Student: The target is a bacterial mRNA interferase toxin of the RelE/StbE family, from a type II toxin-antitoxin system: MTDFRIFETDQFQEDLKQIARSGMPKILHKLSEYVYPQLRSNPATGANIKRLKGQYSDLWRYRIGAWRFFYRIDEKSRVVSMVTAVHRSSPY

The starting design is a 65-residue minibinder: MSLRDVSPETRRKFRKAFAPLLASGNGSLSAINFSPLSDDEEDKFLAVLGPDATRELAAEIEAEQ

Co-folded model of the target and the binder:
């Protein structure tokens, strides 16, 4: 069984650029070293993972420290599409 | 879980979390304000977040203005 592939949407890439500029780059290392390996292996299960409801029921949230990463899972193509990154205290 | 099952205090926090998303007009989850929510409250918020609950929260926010 093949791992899931990670696809980063344009919005998510823009979010990562903002994080890189913010002086909080540690989360980018955690994303690559901890979040992505877990999502590649099993994106639907984990204490950090919650599926949303209703009109957002195709979205999932990964919570790590002060950060939340929202993503979609395509089971047929085995792609995890990263949608947006949100800091708990960052109102936009 | 239903928004009816949430205490008035927690419901007030949900309105604070949701209000920036409503004001953004584009439905982007990046606009949600998670700062008033504990981790448990955040999980409950995401579990009730649907068409009916968003409509109710939006109406309550508008009534407060």
């Amino acid at each position: 069984m093949t791992d899931f592939r990670i696809f980063e949407t344009d919005q998510f890439q823009e979010d990562l650029k903002q994080i890189a500029r913010s002086g909080m780059p540690k989360i980018l290392h955690k994303l690559s070293e901890y979040v992505y390996p877990q999502l590649r292996s099993n994106p639907a299960t984990g204490a950090n993972i919650k599926r949303l409801k209703g009109q957002y029921s195709d979205l999932w949230r990964y919570r790590i420290g002060a950060w939340r990463f929202f993503y979609r899972i395509d089971e047929k193509s085995r792609v995890v599409s990263m949608v947006t990154a949100v800091h708990r205290s960052s109102p936009y | 879980m239903s928004l009816r099952d949430v205490s008035p205090e927690t419901r007030r926090k949900f309105r604070k979390a949701f209000a920036p998303l409503l004001a953004s007009g584009n439905g982007s989850l990046s606009a949600i304000n998670f700062s008033p929510l504990s981790d448990d409250e955040e999980d409950k918020f995401l579990a009730v977040l649907g068409p009916d609950a968003t409509r109710e929260l939006a109406a309550e926010i508008e009534a407060e203005q």

Where does it sit?

Tutor: It covers strands and loops bearing the target's basic K50, K53, R61, R63, R68 and R88, and its largely nonpolar L52, Y56, L59, F70 and V86. All structures and outcomes here are computed rather than measured, with each effect judged by how a structure prediction model scores the interface.

Student: Round 1 makes the binder edits S30I, D39W and G50S. D39 forms salt bridges with target R63, R68 and R88, while S30 and G50 only graze the target. What happens?

Tutor: The variant is a poorer predicted binder, with no reliable pose, so the start remains the running best. Tryptophan may fit badly among the arginines, but its effect is not isolated.

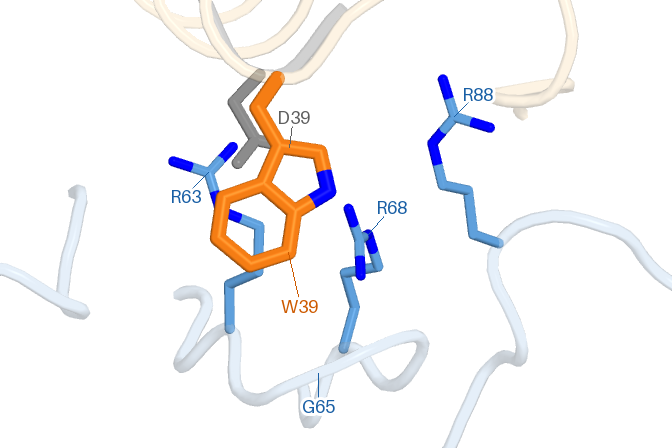
D39W near target R63, R68 and R88, with the old side chain gray, the new one orange and target residues blue. Each close-up shows one of several predicted models, with close polar atoms joined by dashes; the text goes by what most predictions agree on, which may be fewer bonds.

Student: Round 2 tries S30F, A31V and D43F. The first two lie at the interface's edge, while D43 rests against target K50 and pairs with R61 and R63.

Tutor: By the score this is far inferior, and its placement is uncertain. Phenylalanine cannot replace those salt bridges, and the bulkier loop may also hurt.

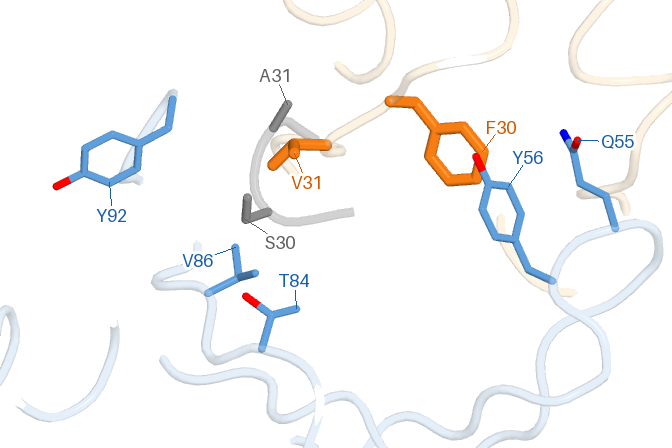
S30F and A31V, overlaid on the earlier pose, near target T84, V86 and Y92.

Student: Round 3 is L29I alone. This loop leucine lies against target Y56, L59 and F70.

Tutor: It gives a better predicted binder and becomes the running best. Isoleucine keeps those partners and adds target L52, although binder P51 eases off target G54. Branching nearer the backbone seems to suit this nonpolar patch.

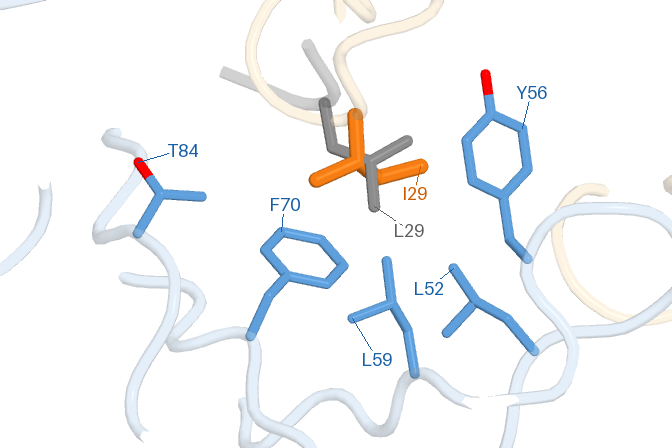
L29I among target L52, Y56, L59 and F70.

Student: Round 4 combines L37K, D39E and L46M. The L37 backbone hydrogen-bonds to target R88, D39 pairs with R63 and R68, and L46 contacts L52 and R61.

Tutor: The result is a much poorer predicted binder, without a dependable pose. Lysine may be repelled by this basic surface, or the longer side chains may misfit in binder helix 2.

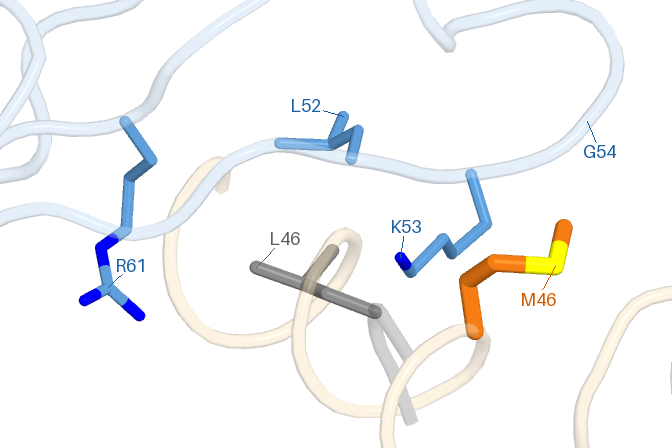
L46M, overlaid on the earlier pose, near target L52 and R61.

Student: Round 5 brings I29V, F34Y, L37F and L46P. I29 occupies the nonpolar patch, F34 lies against target F70, V86 and R88, L37 bonds to R88, and L46 meets L52 and R61.

Tutor: This is far inferior by the score and cannot be placed confidently. Proline probably disrupts helix 2, though any of these edits could contribute.

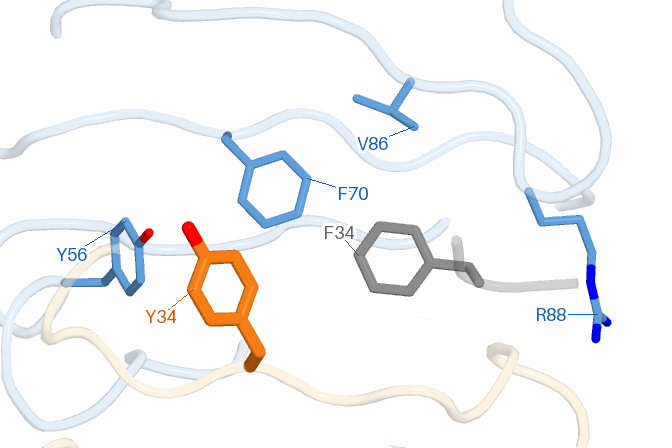
F34Y, overlaid on the earlier pose, near target F70, V86 and R88.

Student: Round 6 has S35G, D39N, A47D and T54S. S35 bonds backbone to backbone with target R88, and D39 pairs with R63 and R68. A47 skims target K50 and K53, and T54 skims Q55.

Tutor: The variant is superior by the score, and all four edits carry forward. G35 keeps the backbone bond, N39 leans on target R63 and hydrogen-bonds to R68, and D47 gains a salt bridge with K50. S54 stays peripheral, and binder L46 loses target R61. The new charge pair may help, but no edit earns the credit alone.

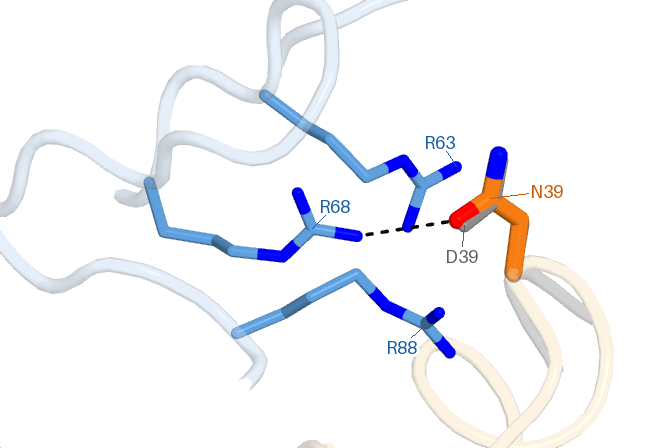
D39N beside target R63, R68 and R88.

Student: Round 7 tries S30A, A31N and D52E. S30 brushes target T84 and V86, and the others have no lasting target contact.

Tutor: This is a better predicted binder and the new running best. Contacts at these positions are essentially unchanged, so they do not explain the gain.

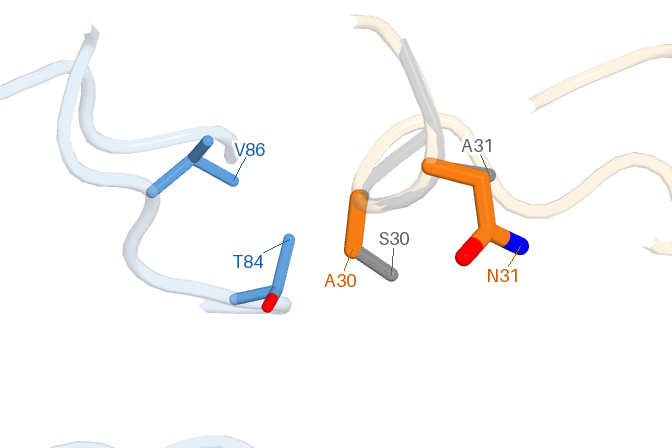
S30A and A31N near target T84 and V86.

Student: Round 8 restores starting residues with I29L, N39D and D47A. I29 covers the nonpolar patch, N39 meets target R63 and R68, and D47 now pairs with both K50 and K53.

Tutor: It comes out far inferior by the score. D39 bridges to target R63, R68 and R88, and binder L46 regains R61, but L29 loses L52 and A47 loses both lysine pairings. Those losses seem to outweigh the added salt bridges.

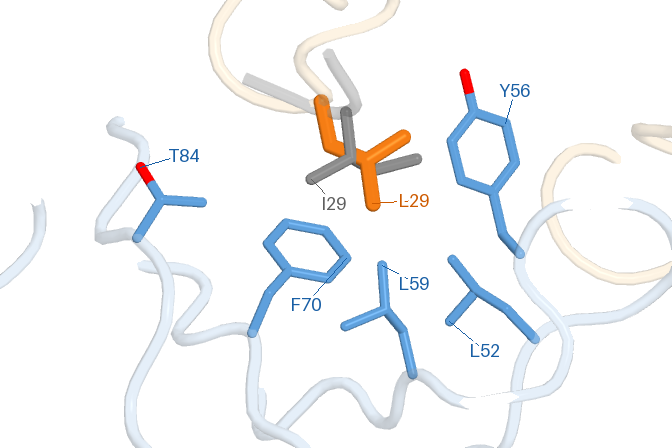
I29L among target L52, Y56, L59 and F70.

Student: Round 9 makes L21Y, D47A and L49I. L21, in helix 1, grazes target Y56, L49 rests against that tyrosine, and D47 holds the lysines.

Tutor: A much poorer predicted binder results. Y21 presses against and hydrogen-bonds to target Y56, and binder L46 regains R61. However, I49 leaves Y56, I29 loses L59, and the lysine bridges vanish. D47A recurs here, suggesting that the acid matters, though it is never changed alone.

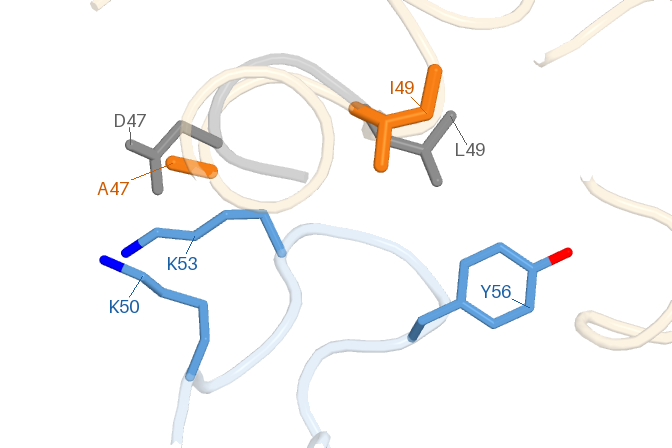
L49I and D47A near target K50, K53 and Y56.

Student: Round 10 is A30V, where alanine lightly touches target T84 and V86. How does it fare?

Tutor: It is inferior by the score, even though valine now sits against V86. This loop position may prefer a small residue, so more contact is not automatically useful.

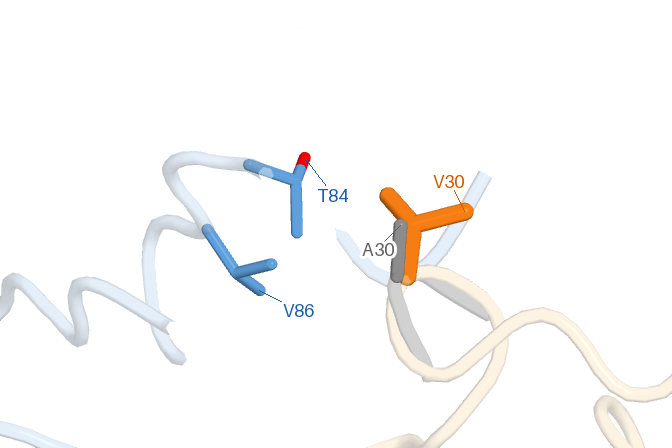
A30V beside target T84 and V86.

Student: Round 11 combines I29L, N39R, D43F and L49F. I29 and L49 share target Y56, N39 meets R63 and R68, and D43 bridges to R61 and R63.

Tutor: This is a far poorer predicted binder, and no trustworthy pose emerges. Removing an acid while adding arginine beside the target's arginines probably spoils the charge match.

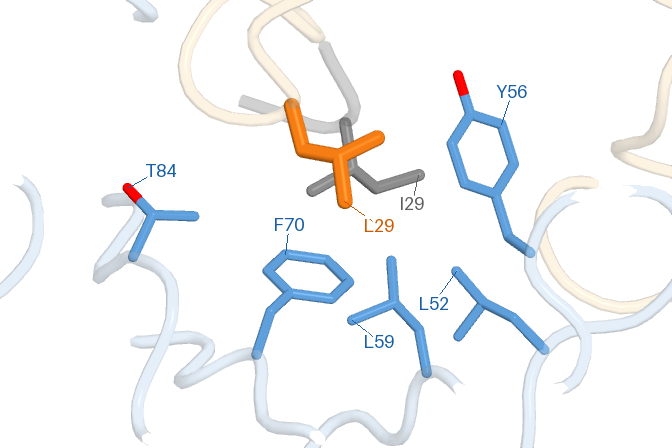
I29L with target L52, Y56, L59 and F70.

Student: Round 12 tries G27Y, G35Y, D43W and L49V. The backbones of G27 and G35 bond to target Y56 and R88 respectively, D43 pairs with R61 and R63, and L49 contacts Y56.

Tutor: The score puts it far below the running best, with its placement unresolved. Tryptophan removes a charge, and tyrosines may hinder loop shapes that glycine allows.

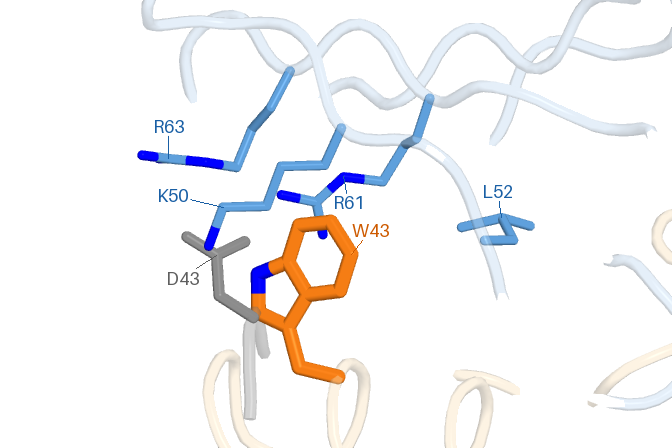
D43W near target K50, R61 and R63.

Student: Round 13 has N39W, E42L, D43Q and P51T. E42 bridges to target R61, R63 and R68, a cluster that N39 and D43 also contact. P51 skims target G54 and Q55.

Tutor: It is a much poorer predicted binder and has no reliable pose. Losing both acids likely leaves the arginines without counter-charges.

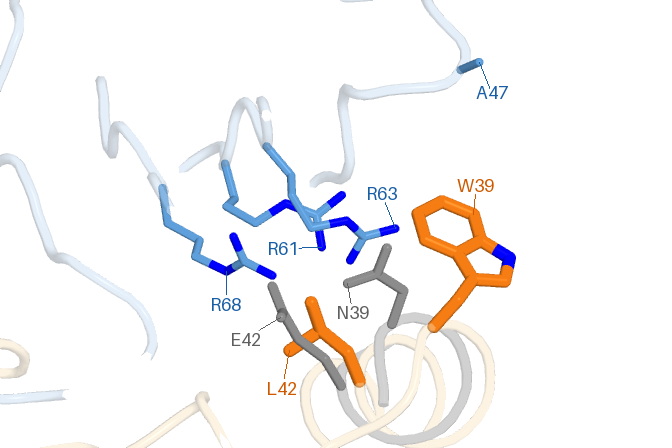
N39W and E42L, overlaid on the earlier pose, near target R61, R63 and R68.

Student: Round 14 is G50A. This glycine, just before helix 3, brushes target G54 and Q55.

Tutor: By the score it is inferior. A50 grazes target K53 and G54, and binder G35 gains a backbone hydrogen bond to R88. These contacts do not explain the drop; perhaps the turn prefers glycine's flexibility.

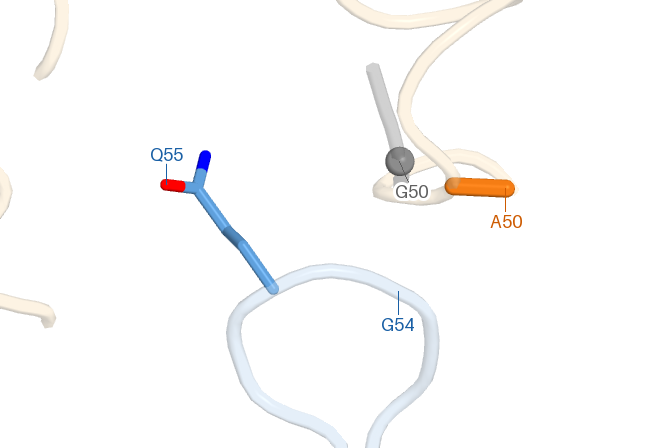
G50A beside target G54 and Q55.

Student: Round 15 is L37Y, at a loop residue that bonds to target R88 through its backbone.

Tutor: That edit alone makes a far poorer predicted binder. The backbone bond survives, but binder F34 loses target F70 and V86, and E42 no longer packs against R68. The larger ring may shift the loop and displace its neighbors.

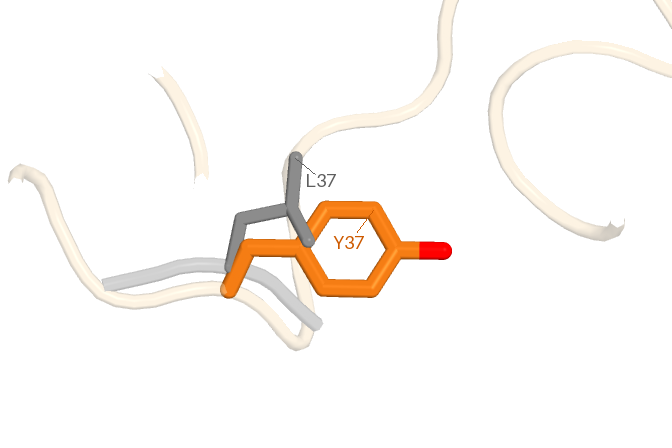
The binder edit L37Y in close-up.

Student: Round 16 brings E42Y, D43E, D47L and P51L. E42 and D43 pair with the target's arginines, D47 pairs with its lysines, and P51 is peripheral.

Tutor: The variant is far inferior by the score, and its pose is uncertain. Losing two acids is the likely cause, so this says little about the milder D43E.

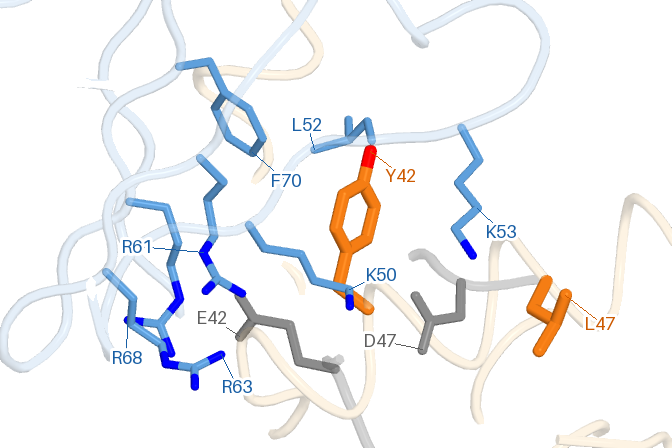
E42Y and D47L, overlaid on the earlier pose, near target K50, K53, R61, R63 and R68.

Student: Round 17 is A30S, at the alanine skimming target T84 and V86.

Tutor: The score is about level, so the running best stands. Serine makes the same light contact, consistent with either small residue fitting better than valine. It also suggests that S30A contributes little in round 7.

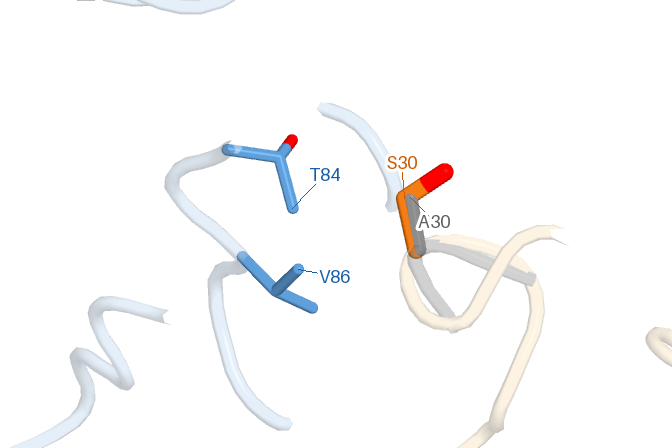
A30S beside target T84 and V86.

Student: Round 18 combines I29V, N39Y, E42D and D43V. I29 sits in the nonpolar patch, and the others face the target's arginine cluster.

Tutor: This is a much poorer predicted binder. V29 loses target L52, Y39 contacts R63 but loses the R68 hydrogen bond, and V43 touches K50 without any salt bridge. D42 keeps its bridges and binder F34 gains R68, but these apparently cannot compensate.

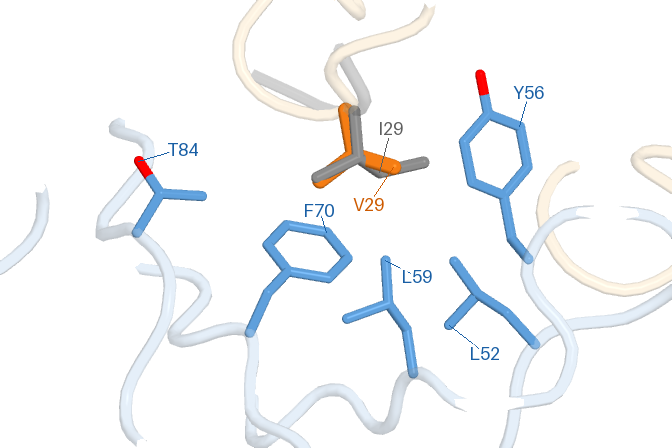
I29V among target L52, Y56, L59 and F70.

Student: Which design is best overall?

Tutor: The one from round 7, carrying L29I, S30A, A31N, S35G, D39N, A47D, D52E and T54S. It has a confidently modelled interface and is a far better predicted binder than the start: MSLRDVSPETRRKFRKAFAPLLASGNGSIANINFGPLSNDEEDKFLDVLGPEASRELAAEIEAEQ

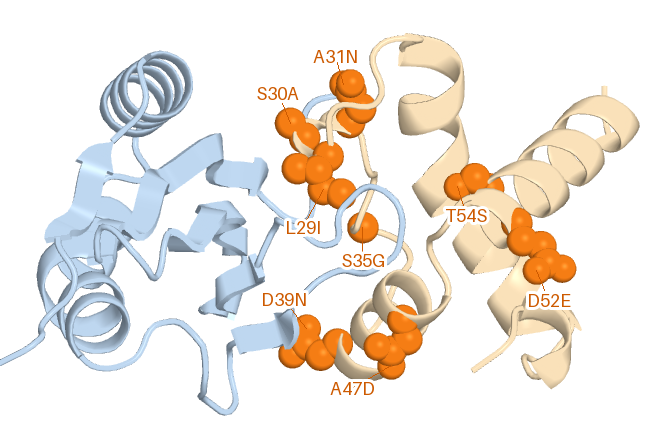
The final complex, with the target pale blue, the binder pale orange and side chains that differ from the start as orange spheres.

Student: What does this target want from a binder?

Tutor: The predictions favor an acidic helix flanked by well-fitted nonpolar residues. Binder E42 and D43 pair with the target's arginine cluster, and D47 pairs with its K50 and K53, while neutral, polar asparagine serves at position 39. Isoleucine at 29 spans target L52, Y56, L59 and F70. The binder's aromatic F34 covers F70 and V86, and its L46 and L49 rest on L52 and Y56 respectively. Backbone hydrogen bonds tie binder G27 to target Y56, and G35 and L37 to R88.

They also favor alanine or serine over valine at binder position 30, leucine over tyrosine at 37, and glycine over alanine at 50. Avoid trading the acids at 42, 43 and 47 for nonpolar residues or adding positive charge near the arginines, though that advice rests on combined edits.